User: The target is Endonuclease III from Bacillales: MDKYRLIELLNNCTELFHKTNSLYQETVNNPKNPSPIVSVYLSEIYTLSEKAKLFLAMNEELAHYEITSLFNFWNDVYFELKEVIGQRDRNTSWLYSKFENYKRQHEIVERMLKDQIQQLN

The starting minibinder is: SSEFLERLRAAAEAGDEDAILQAILDELKRAIAEGEEVDYRLVGFYEFIQSFPEGDDADDEEISAFVLDAVEVYEAQ

Advisor: Every structure and outcome here is a computed prediction, not a lab measurement.

User: Binder F48 rests on target L42, S43 and Y46, binder E72 on target P36, and binder Y74 grazes target V40. Is binding lost with F48L, E72V and Y74F?

Advisor: Yes, predicted binding declines sharply. No reliable complex emerges, and the blame can't be assigned to any one change.

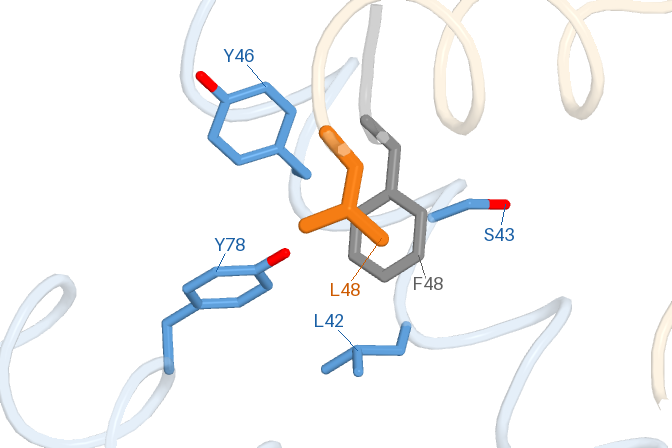
F48L, with the old side chain gray, the new one orange, and target L42, S43, Y46 and Y78 blue. Only one of the repeated predictions is pictured each time, with dashes for its possible hydrogen bonds; the discussion ignores those that don't recur across predictions.

User: Binder S51 lies against target Y46. Is S51F something I'd regret ordering?

Advisor: Probably; predicted binding gets much worse. The binder finds no convincing placement, perhaps because a ring won't fit beside target Y46.

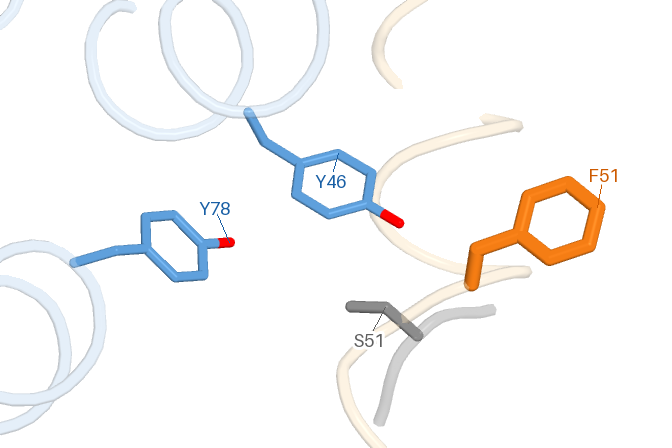
S51F beside target Y46 and Y78.

User: Binder E17, in helix 2, has no lasting contact with the target. Would you keep the E17R variant or drop it?

Advisor: Keep it; predicted binding improves greatly, making this the current lead. The arginine makes no consistent contact either, so the contacts don't explain the gain.

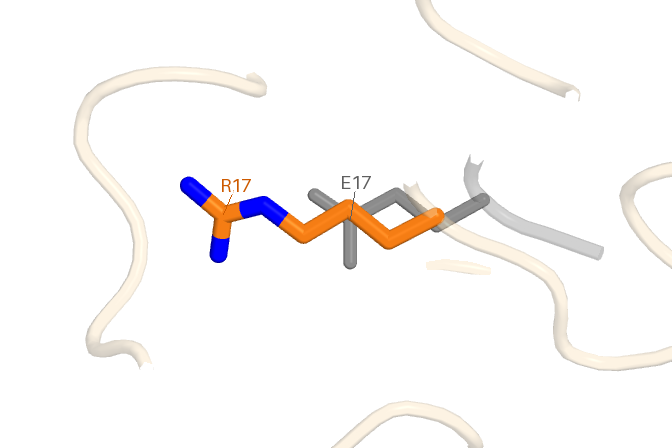
E17R, with no target residue near enough to draw.

User: Binder E47 brushes target Y46 and T47, binder E62 meets target G86, and binder A65 has no regular partner. Are E47I, E62L and A65S together expected to enhance or reduce affinity?

Advisor: They're expected to enhance it, and all three join the current lead. Binder I47 settles on target Y46 and binder L62 on target G86, while S65 still lacks a partner. Replacing charges with nonpolar side chains may suit these surfaces, though no change is isolated.

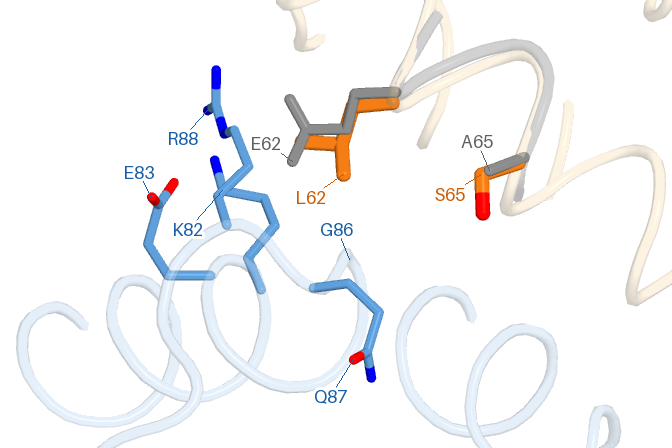
E62L and A65S near target K82, G86 and R88.

User: Binder F48 covers target L42, S43 and Y46. Is binding lost with F48S?

Advisor: Yes, modelled binding declines. Serine reaches only target Y46, and is probably too small and polar to fill this patch.

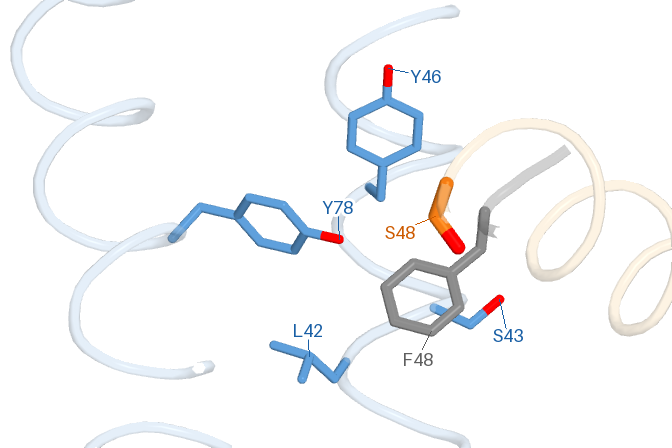
F48S with target L42, S43, Y46 and Y78.

User: Binder F45 touches target S43, binder I47 touches target Y46, and binder D69 sits on target P36 and S39, hydrogen-bonding to the serine. Would I regret ordering F45Y, I47L and D69G?

Advisor: Probably; computed binding gets worse. All three new residues make only glancing contact, and the binder shifts. Its F66 leaves target L42, K82 and I85 for V40 and S43, and its D56 gains a salt bridge with target R88. The looser packing may outweigh that bridge.

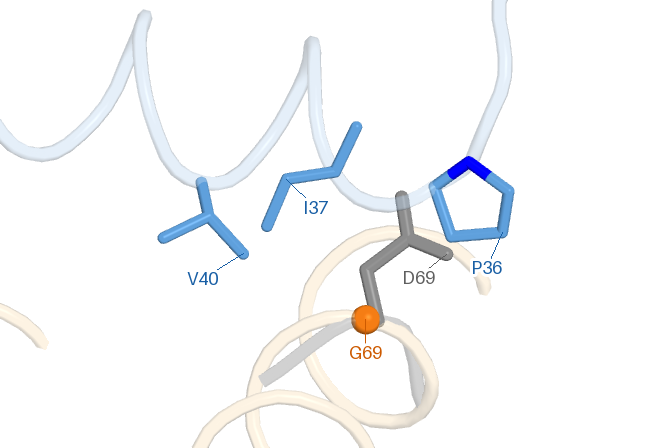
D69G near target P36, I37 and V40, with the old binder laid onto the new pose.

User: What about D69G alone, replacing the aspartate that meets target P36 and S39: keep it or drop it?

Advisor: Drop it; predicted binding suffers. Glycine only skims those residues and loses the hydrogen bond. The backbone of binder F66 bonds to target S39 instead, but apparently doesn't compensate.

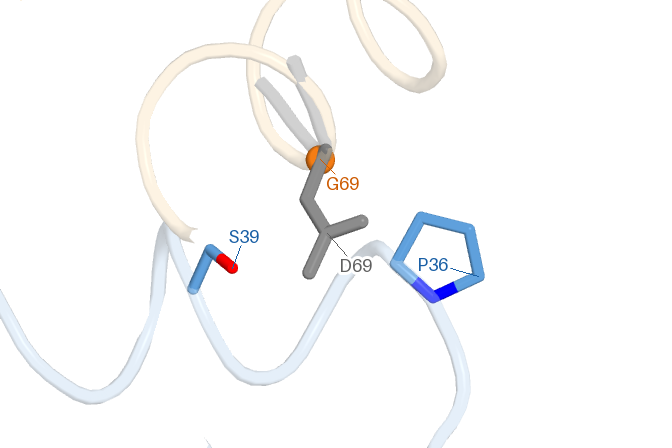
D69G beside target P36 and S39.

User: Binder S51, F52 and L62 contact target Y46, K82 and G86, respectively. Are S51A, F52Y and L62T expected to enhance or reduce affinity?

Advisor: They're expected to reduce it greatly. Binder A51 still meets target Y46, but Y52 and T62 hardly reach the target, and binder F66 loses target K82. Thinner packing around target K82 and G86 is a plausible cause.

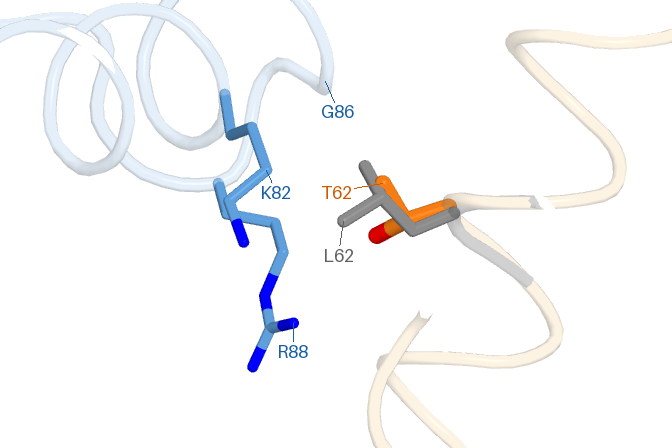
L62T near target K82, G86 and R88.

User: Binder L28 has no stable target contact, while binder F45 and I47 lean on target S43 and Y46, respectively. Is binding lost with L28I, F45Y and I47L?

Advisor: Yes, predicted binding falls steeply. Binder I28 stays off the interface and Y45 keeps target S43, but binder L47 only grazes target Y46, and binder F66 loses target K82. These modest differences don't fully explain so large a drop.

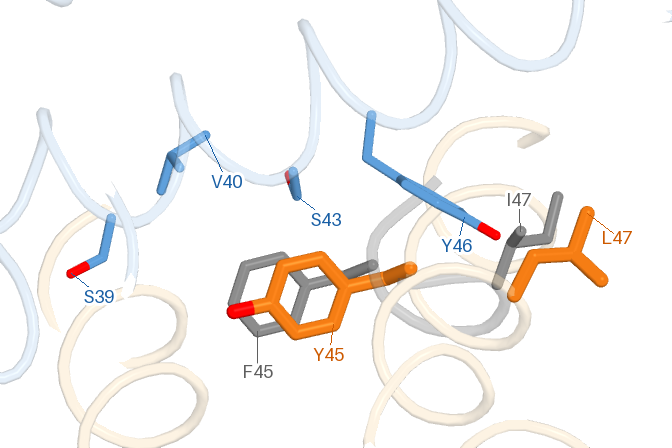
F45Y and I47L with target S39, V40, S43 and Y46.

User: Binder G44 skims target S43 and T47, binder F48 covers target L42, S43 and Y46, and binder V73 meets target P36, I37 and V40. Would I regret ordering G44S, F48Y and V73I?

Advisor: Probably; modelled binding gets far worse. Binder Y48 keeps the same partners, S44 hydrogen-bonds to target T47, and binder R41 gains a salt bridge with target E44. However, binder I73 loses target V40, and binder F66 trades target L42, K82 and I85 for S43. The polar gains seem a poor substitute for that packing.

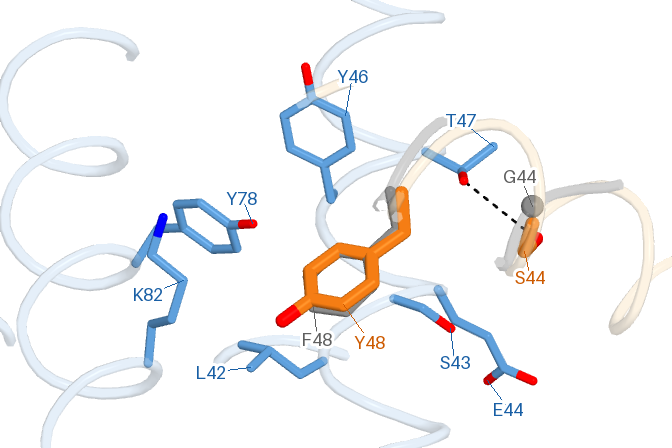
F48Y and G44S with target L42, S43, Y46 and T47.

User: Binder F52 rests on target K82, binder A58 brushes target R88, and binder V73 touches target P36, I37 and V40. Would you keep or drop a variant with F52Y, A58L and V73L?

Advisor: Drop it; predicted binding suffers badly, with no dependable arrangement to inspect. All three side chains grow, so crowding is possible.

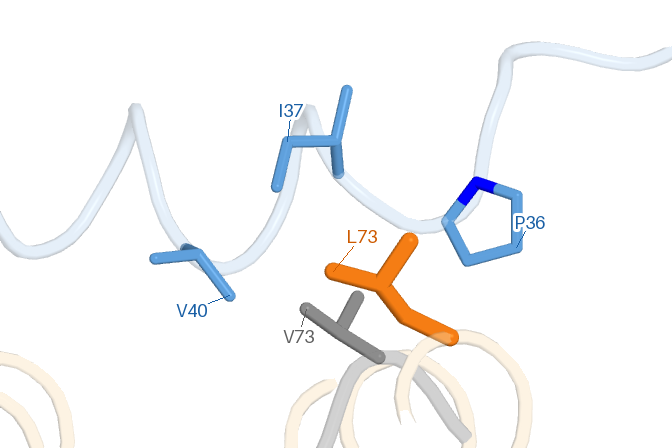
V73L beside target P36, I37 and V40.

User: Binder F45 meets target S43, binder F48 spans target L42, S43 and Y46, and binder V73 spans target P36, I37 and V40. Are F45Q, F48V and V73W expected to enhance or reduce affinity?

Advisor: They're expected to reduce it severely, and the binder's placement becomes uncertain. Losing two rings from helix 3 could hurt, as could the bulky tryptophan on helix 4.

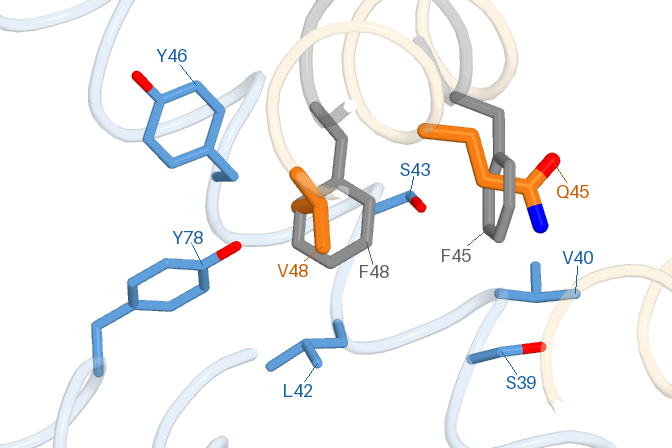
F48V and F45Q with target L42, S43, Y46 and Y78.

User: Binder R41 lies on target V40, binder F48 on target L42, S43 and Y46, and binder S51 on target Y46. Is binding lost with R41P, F48I and S51T?

Advisor: No, predicted binding improves, and all three enter the current lead. Binder P41 meets target V40 and E44, with a backbone hydrogen bond to target S43. Binder I48 touches target S43, Y46 and Y78, while T51 just brushes that Y46.

Binder Y40 now sits against target T47 and L48, with a backbone hydrogen bond to T47, although binder F52 loses target K82 and binder F66 loses target S39. Helix 3 may seat better, but no single change can take the credit.

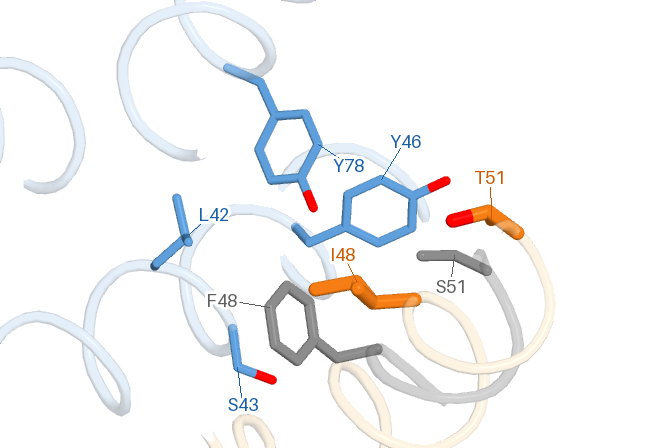
F48I and S51T with target L42, S43, Y46 and Y78.

User: Binder G44 and F45 make backbone hydrogen bonds to target T47 and S43, respectively, and binder I48 contacts target S43, Y46 and Y78. Would I regret ordering G44S, F45L and I48Y?

Advisor: Probably; computed binding gets much worse, and no credible complex forms. With helix 3 so close to the target, extra bulk at binder position 44 or 48 may not fit.

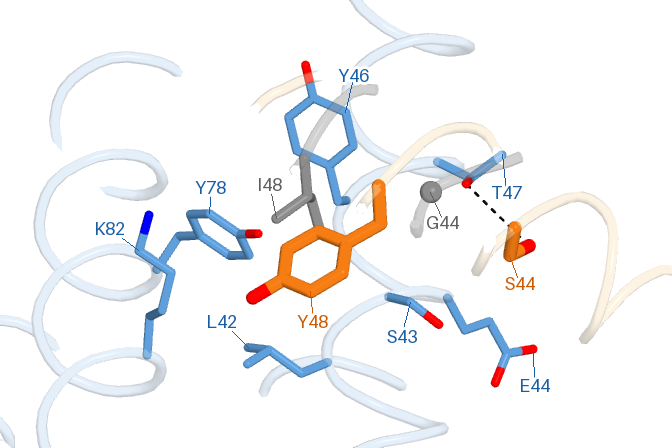
I48Y and G44S with target S43, Y46, T47 and Y78.

User: Binder F45 contacts target S43, binder D69 target P36 and S39, and binder V73 target P36, I37 and V40. Keep or drop F45N, D69W and V73I?

Advisor: Drop them; predicted binding suffers heavily, leaving no trustworthy pose. Losing the aspartate may contribute, as D69G suggests, but the other changes could too.

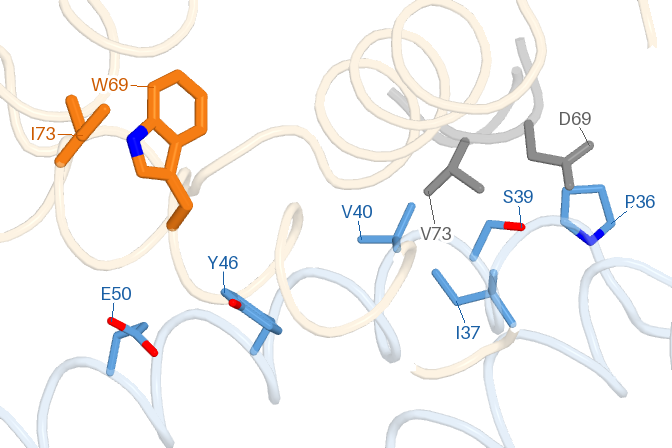
D69W and V73I near target P36, I37, S39 and V40, with the variant laid onto the earlier design's pose.

User: Binder L62 nestles against target G86 and R88. Is L62R expected to be affinity-enhancing or affinity-reducing?

Advisor: It's expected to be strongly reducing. The binder has no clear docking position, possibly because the long, positive side chain is repelled by target R88.

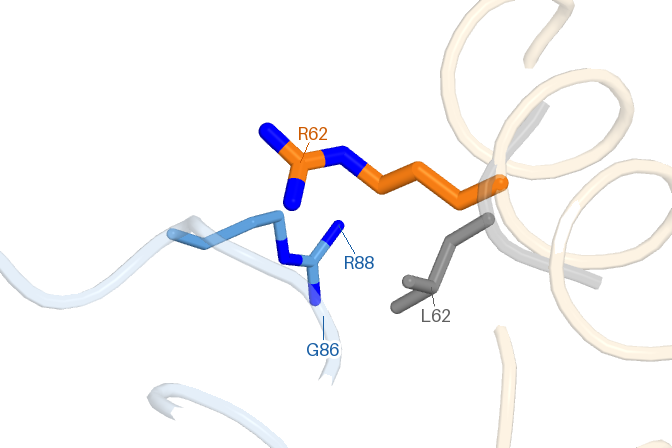
L62R near target G86 and R88, with the variant laid onto the earlier design's pose.

User: Which design comes out best overall?

Advisor: The one carrying E17R, R41P, E47I, F48I, S51T, E62L and A65S, predicted to bind far better than the start: SSEFLERLRAAAEAGDRDAILQAILDELKRAIAEGEEVDYPLVGFYIIIQTFPEGDDADDELISSFVLDAVEVYEAQ

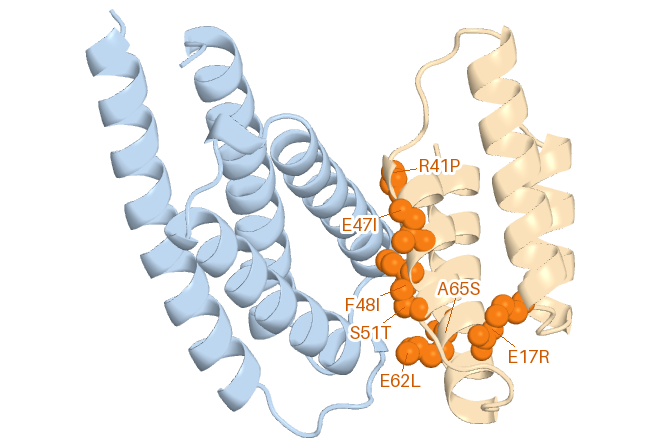
The final complex, with the target pale blue, the binder pale orange, and side chains that differ from the start as orange spheres.

User: What does this target want from a binder?

Advisor: The predictions favor close, largely nonpolar packing from binder helices 3 and 4. On helix 3, Y40, P41, G44 and F45 make backbone hydrogen bonds to target S43 and T47. Binder I47 and I48 cover target Y46, with a small residue at binder position 51.

On helix 4, they favor leucine at 62 against target G86 and R88, and phenylalanine at 66 on target L42, K82, I85 and G86. Binder D69 hydrogen-bonds to target S39, binder D59 pairs with target R88, and the compact binder V73 fits target P36, I37 and V40. Binder positions 59 and 66 are never varied, so their roles rest on contacts alone. Arginine at binder position 17 is also favored, for unclear reasons.

The clearest things to avoid, each predicted to hurt on its own, are serine at binder position 48, a bulky ring at 51, arginine at 62 and glycine at 69. Every variant replacing binder G44, F45, F52 or V73 also fares worse, but those changes always come with others, so that warning is less certain.